# Reading a minibinder's interface with RsmD

A tryptophan on a strand marks one side of this binding site on RsmD, the bacterial 16S rRNA (guanine(966)-N(2))-methyltransferase. Nearby lie two helical valines and several charged side chains. A 64-residue minibinder meets this surface mainly through its first and third helices. All structures and outcomes here are computed predictions, not laboratory measurements.

Target sequence: MRIISGEYGGRVLKSPSDQKTRPTSDRLRETLFNILVVRIDENTRFLDLCAGTGAIGIEAISRGAGFATFVDRSRRACALIEKNLDHLQVPENLTEVFCIPAHKFLSKQAAVSWDIIYFDPPYSENYVDVLRSIGAPASVTLSPNGVFIAEHHSKNNLPDLSGEIRRWRLLNQGESSLSFYEKR

Starting binder: NGFAPQDAFAFYEFAERVNITPEEEAELMRLLEKYDRTGTDESFAELAKQFERIKARDKADRAQ

Each mutant is made from the running best, initially the starting binder, and compared with it.

## Alanine 45 to serine

Binder Ala45, in helix 3, only grazes target Asn34. True or false: a serine mutant would outperform the running best?

False, the two are predicted to tie, and alanine stays. Serine brushes target Glu30 and Asn34, probably too lightly for its hydroxyl to matter.

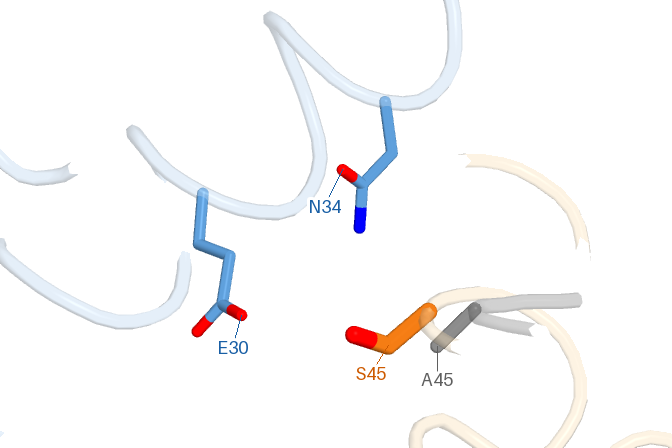
Alanine 45 to serine near target Glu30 and Asn34, with the old side chain gray, the new one orange and target residues blue. In every panel, a dashed line is a polar contact in that particular model; a bond that most other predictions lack is treated as absent in the text.

## Arginine 62 to tyrosine

Binder Arg62, late in helix 3, forms a salt bridge with target Glu42. How would tyrosine change engagement?

It greatly weakens predicted engagement. The mutant cannot be placed reliably, so its contacts are unknown, but losing the charge pair is a plausible cause.

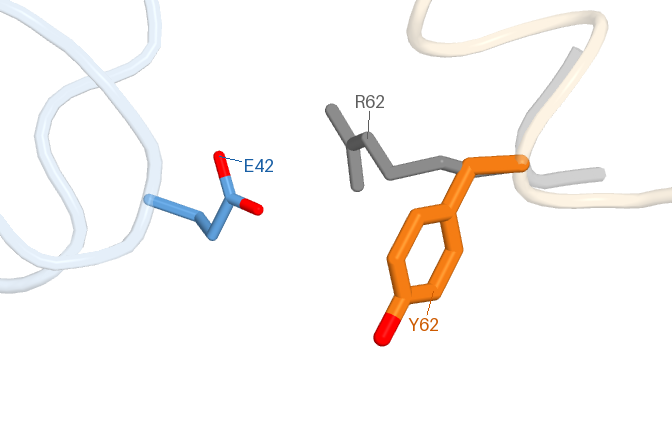
Arginine 62 to tyrosine, overlaid on the earlier design's pose, near target Glu42.

## Phenylalanine 9 to arginine

Binder Phe9, in helix 1, makes no lasting contact with the target. Does arginine strengthen the binder's hold?

Yes, predicted binding is far stronger, and this becomes the running best. Arg9 forms a salt bridge with target Glu182, and binder Gln6 gains a backbone hydrogen bond to target Arg39. A long, positive side chain apparently exploits a carboxylate that phenylalanine cannot.

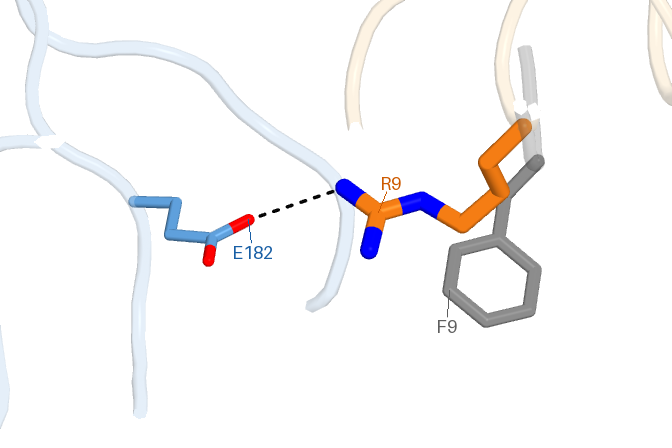
Phenylalanine 9 to arginine, with target Glu182.

## Arginine 9 to isoleucine

Binder Arg9 now pairs with target Glu182. Is an isoleucine mutant a stronger or weaker binder?

Weaker, by prediction. Isoleucine finds no steady partner, and binder Ala10 stops resting against target Arg39. Both hydrophobic residues at position 9 trail arginine, suggesting that charge matters here.

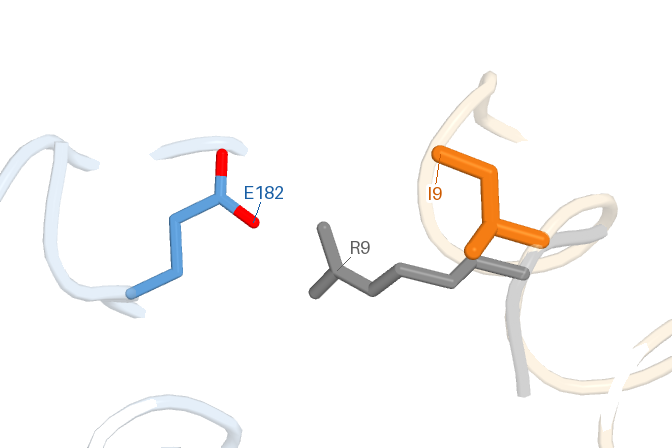
Arginine 9 to isoleucine, with target Glu182.

## Alanine 10 to glutamine

Binder Ala10, in helix 1, lies against target Arg39. Does glutamine undermine what the running best does well?

Yes, modelled binding falls. Glutamine keeps that contact, and binder Asn1 and Phe3 gain packing, but binder Gln6 loses its hydrogen bonds to target Arg39 and Glu182. The larger side chain may nudge helix 1 out of position.

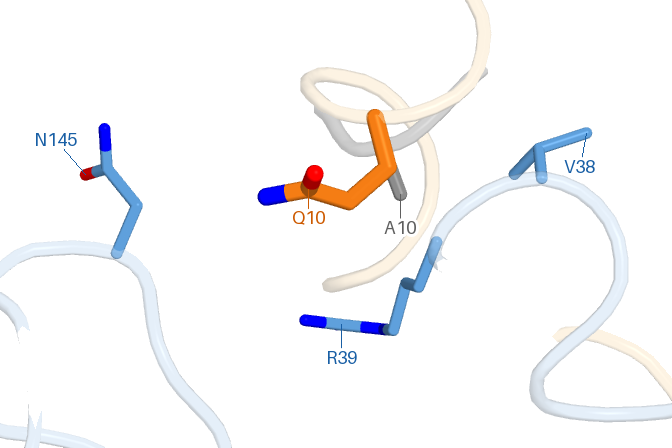
Alanine 10 to glutamine, among target Val38, Arg39 and Asn145.

## Aspartate 41 to lysine

The binder's Asp41, in helix 3, forms a salt bridge with target Arg27. True or false: a lysine mutant would outperform the running best?

False, it is predicted to fall far behind. Lysine hydrogen-bonds to target Gln173 instead, which seems a poor exchange for pairing opposite charges.

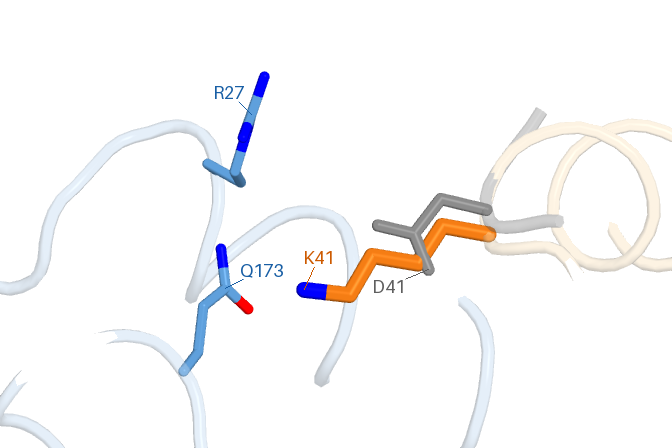
Binder aspartate 41 to lysine, with target Arg27 and Gln173.

## Glutamate 52 to phenylalanine

Binder Glu52, in helix 3, leans on target Val37 and forms a salt bridge with target Arg63. How would phenylalanine change engagement?

It sharply weakens computed engagement. The ring still meets Val37, and binder Asp7 gains contact with target Trp168, but the salt bridge is gone. Hydrophobic contact alone appears unable to replace glutamate.

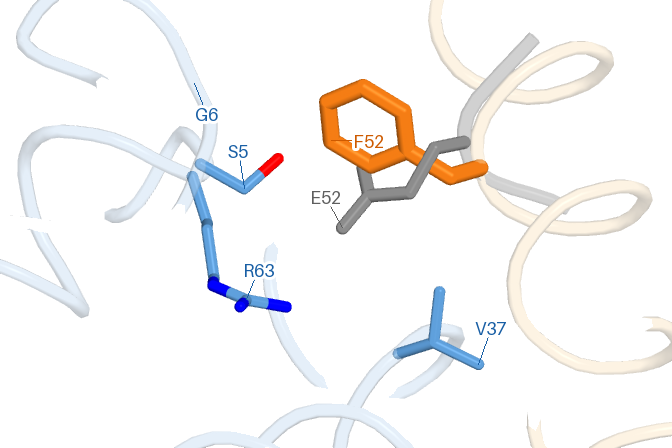
Glutamate 52 to phenylalanine, near target Ser5, Gly6, Val37 and Arg63.

## Arginine 17 to glutamate

Binder Arg17, in helix 1, hydrogen-bonds to the backbone of target Val38 and forms a salt bridge with the target's Asp41. Does glutamate strengthen the hold?

No, predicted binding gets much weaker, although binder Asp7 picks up target Trp168. Glutamate cannot donate the hydrogen bond, and it puts a negative charge near the target's Asp41, where repulsion is likely.

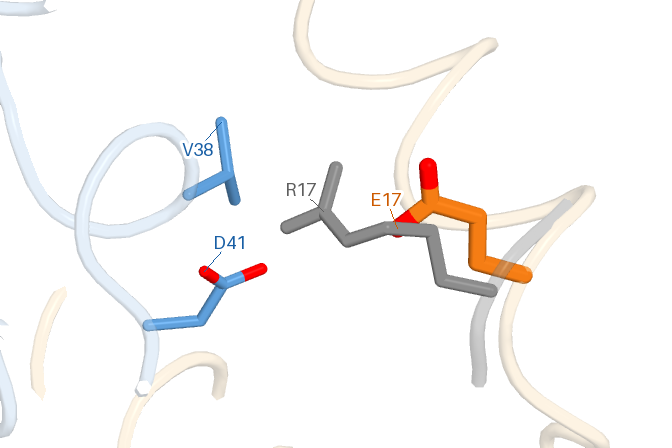
Arginine 17 to glutamate, with target Val38 and Asp41.

## Glutamate 52 to lysine

Binder Glu52 still touches target Val37 and pairs with target Arg63. Is a lysine mutant stronger or weaker than the running best?

Far weaker, the prediction says. Lysine brings a positive charge close to Arg63. Repulsion may contribute, but neutral phenylalanine also fares badly, so losing glutamate could be the main cost.

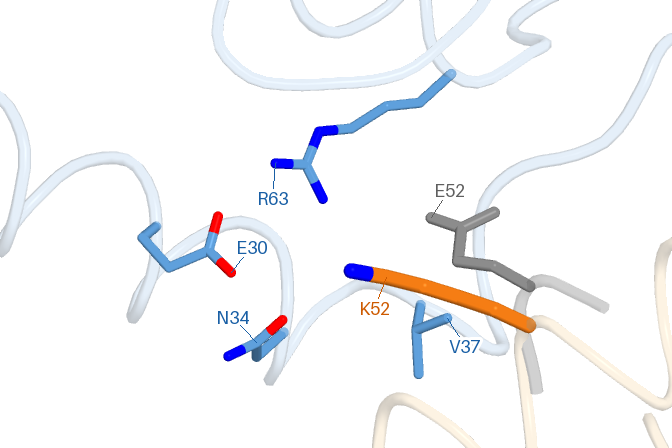
Glutamate 52 to lysine, among target Glu30, Asn34, Val37 and Arg63.

## Phenylalanine 44 to leucine

Binder Phe44, in helix 3, sits against target Asn34 and Ile35. Does leucine undermine the running best?

No, it improves predicted binding and is carried forward alongside Arg9. Leucine keeps only the Asn34 contact, and binder Asp7 loses a salt bridge with target Arg39. These contacts do not explain the gain; perhaps a smaller side chain fits the target helix more easily.

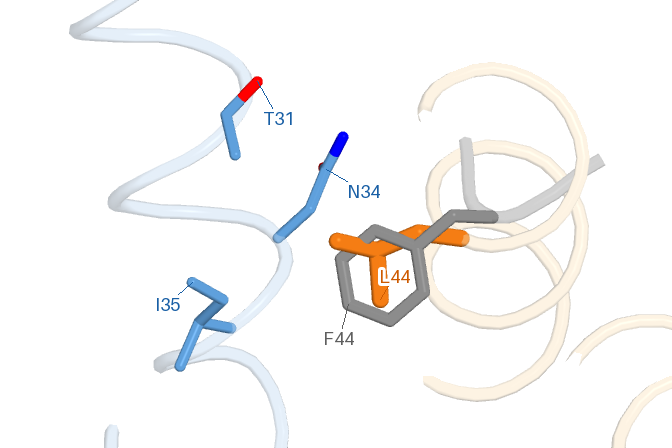
Phenylalanine 44 to leucine, with target Thr31, Asn34 and Ile35.

## Aspartate 7 to phenylalanine

Binder Asp7, in helix 1, forms a salt bridge with target Arg169. True or false: a phenylalanine mutant would outperform the running best?

False, it is expected to underperform. The ring settles on target Val38, which binder Phe11 no longer touches. Binder Phe3 gains packing, while binder Ala4 and Gln6 lose some. Removing the charge pair and adding bulk probably rearranges this end of the binder.

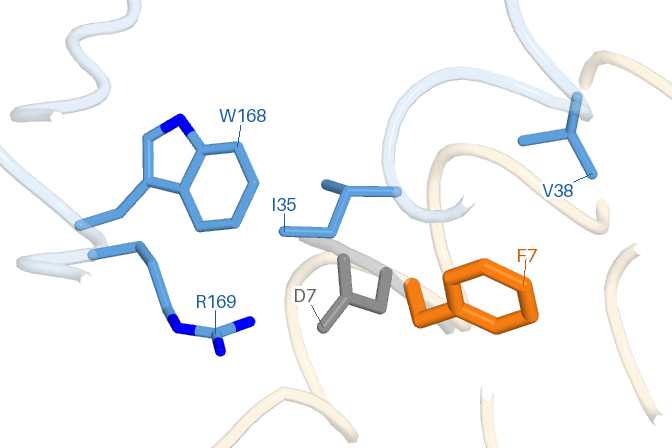
Aspartate 7 to phenylalanine, among target Ile35, Val38, Trp168 and Arg169.

## Lysine 55 to valine

Binder Lys55, in helix 3, hydrogen-bonds to the backbone of target Val37 and Ile40. How would valine change engagement?

It weakens modelled engagement severely. Valine makes no stable target contact, and the salt bridge from binder Arg62 to target Glu42 is among the other losses. Lysine probably anchors the binder to carbonyls at the end of the target helix, a job for which valine lacks both reach and a side-chain donor.

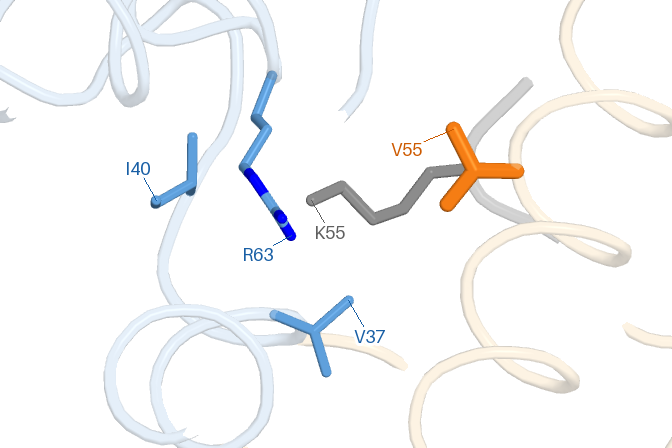
Lysine 55 to valine, with target Val37, Ile40 and Arg63.

## Phenylalanine 51 to alanine

Binder Phe51, in helix 3, presses against target Val37 and Val38. Does alanine strengthen the hold?

Yes, predicted binding improves, making this the running best. Alanine still touches Val37. Binder Asp7, Phe11 and Leu44 gain packing against target Arg169, Val37 and Thr31, respectively, although binder Arg17 loses its salt bridge. Removing the ring may let the surrounding residues settle closer.

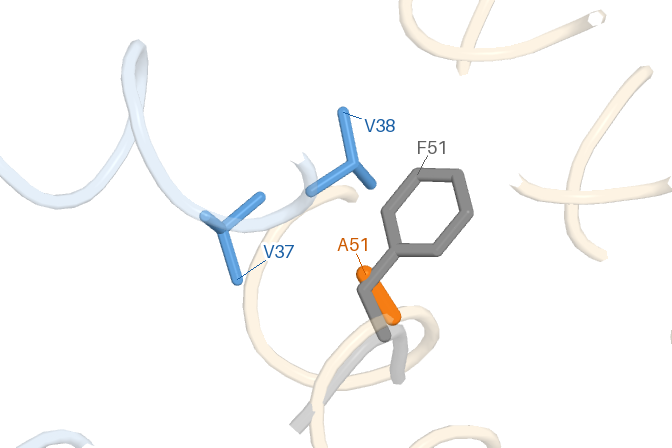
Phenylalanine 51 to alanine, with target Val37 and Val38.

## Glutamine 6 to valine

Binder Gln6, in helix 1, nestles against target Trp168 and Glu182, hydrogen-bonding to the latter. Is a valine mutant stronger or weaker?

Weaker, as computed. Valine touches both residues but cannot make the hydrogen bond, which is the likely cost. Binder Asp7 also loses packing against target Arg169, though binder Arg17 regains its salt bridge.

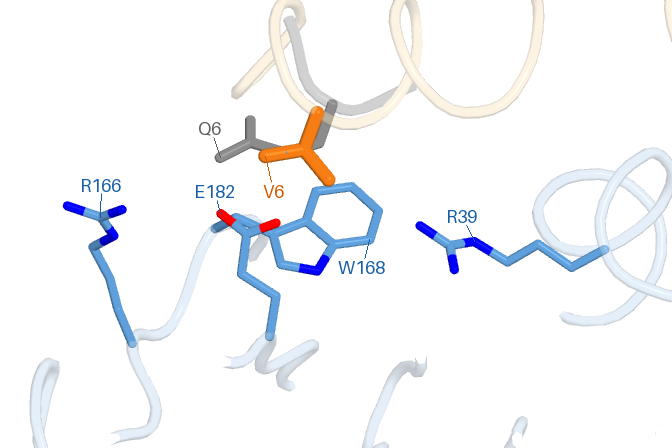
Glutamine 6 to valine, among target Arg39, Arg166, Trp168 and Glu182.

## Glutamate 52 to proline

In the current running best, binder Glu52 touches target Val37 without the earlier salt bridge. Does proline undermine this design?

Yes, predicted binding drops. Proline only skims Val37, and binder Arg62 loses its pairing with target Glu42. Lacking a backbone amide hydrogen, proline may distort helix 3.

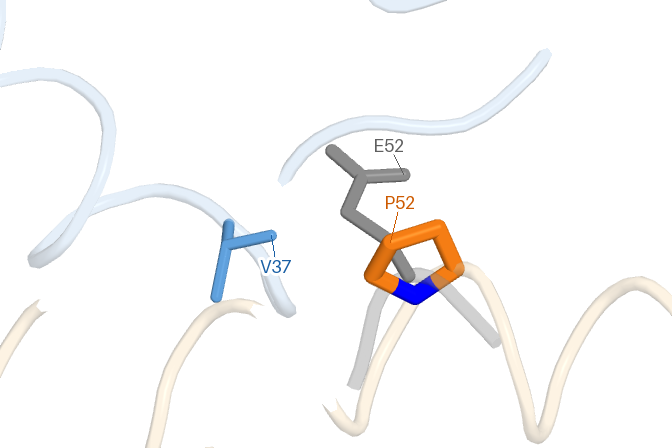
Glutamate 52 to proline, with target Val37.

## Leucine 44 to proline

Binder Leu44 now fits against target Thr31, Asn34 and Ile35. True or false: a proline mutant would outperform the running best?

False, it is predicted to do far worse. Proline keeps just a glancing contact with Asn34, and binder Phe11 leaves target Val37. Lost packing, perhaps with backbone strain, is the likely reason.

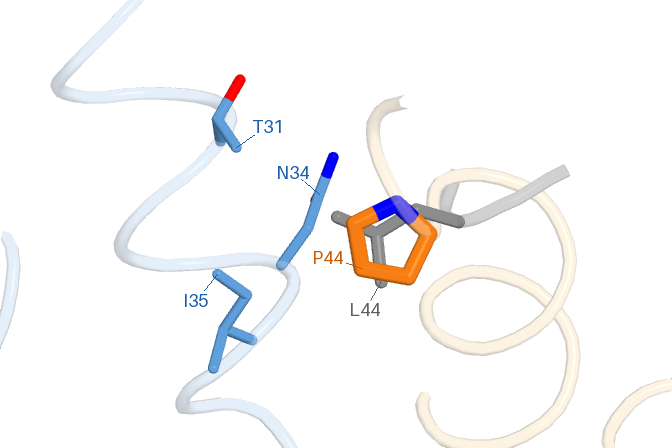
Leucine 44 to proline, with target Thr31, Asn34 and Ile35.

## Leucine 44 to tyrosine

Binder Leu44 again starts against target Thr31, Asn34 and Ile35. How would tyrosine change engagement?

It greatly weakens predicted engagement. Tyrosine retains Asn34 and Ile35 but misses Thr31, while binder Asp7 and Phe11 lose packing against target Arg169 and Val37. Phenylalanine also trails leucine, so an aromatic ring may be too bulky here.

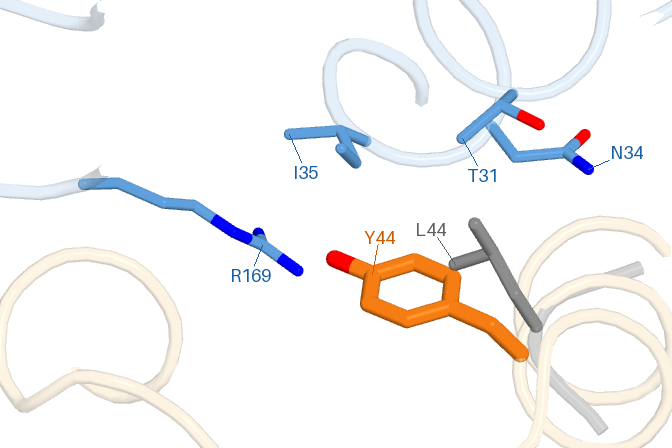
Leucine 44 to tyrosine, with target Thr31, Asn34 and Ile35.

## Alanine 51 to valine

Binder Ala51 rests on target Val37. Does valine strengthen the hold?

No, modelled binding gets weaker. Valine reaches target Val38 as well, and binder Arg17 recovers its salt bridge, but binder Asp7, Phe11 and Leu44 lose the packing they gain with alanine. The pattern resembles that of phenylalanine, suggesting that even modest bulk props the surfaces apart.

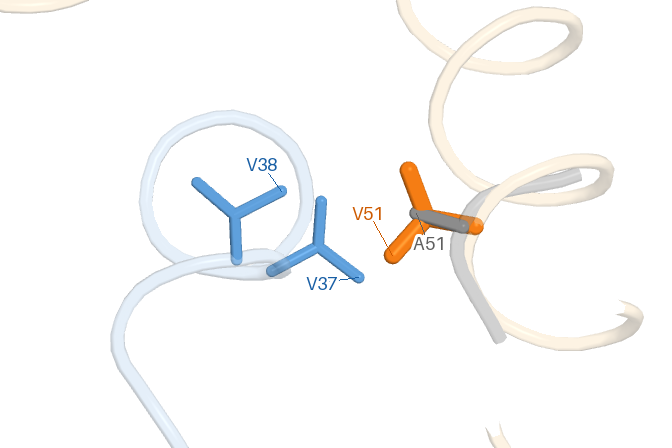
Alanine 51 to valine, with target Val37 and Val38.

## The resulting design

The best design overall carries phenylalanine 9 to arginine, phenylalanine 44 to leucine and phenylalanine 51 to alanine. It is predicted to bind far better than the starting binder, with a confidently modelled interface.

Final binder: NGFAPQDARAFYEFAERVNITPEEEAELMRLLEKYDRTGTDESLAELAKQAERIKARDKADRAQ

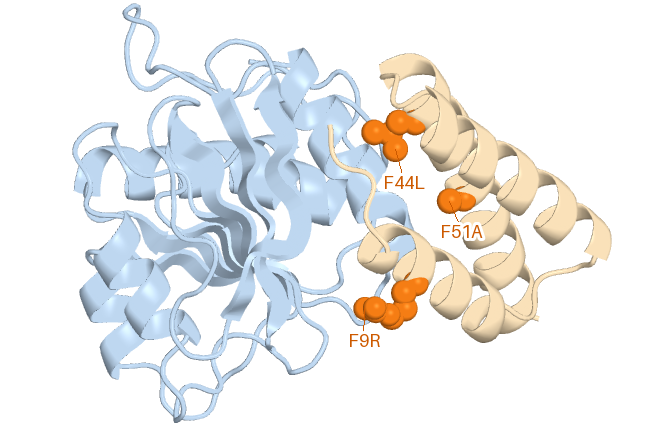
The whole final complex, with the target pale blue, the binder pale orange and side chains that differ from the start as orange spheres.

## What this target wants from a binder

The predictions favor carefully sized hydrophobic residues against the target's helical surface from Thr31 to Val38. Binder Phe11 and Phe14 cover the valine patch, while helix 3 does best with leucine at 44 and alanine at 51.

Around that core, they favor specific polar partners: binder Asp7 for target Arg169, binder Asp41 for target Arg27, binder Arg62 for target Glu42, and binder Gln6 for target Glu182, beside target Trp168. Binder Arg17 and Lys55 supply long hydrogen-bond donors that reach the target backbone. Arginine at binder position 9 and glutamate at 52 also beat every alternative tried, although their salt bridges are absent from the final model, leaving those explanations less certain.

The predictions disfavor reversing these charges, trading polar partners for hydrophobic ones, putting proline in helix 3, and adding bulk at binder positions 10, 44 or 51. A larger side chain can touch more of the target and still cost its neighbors their fit.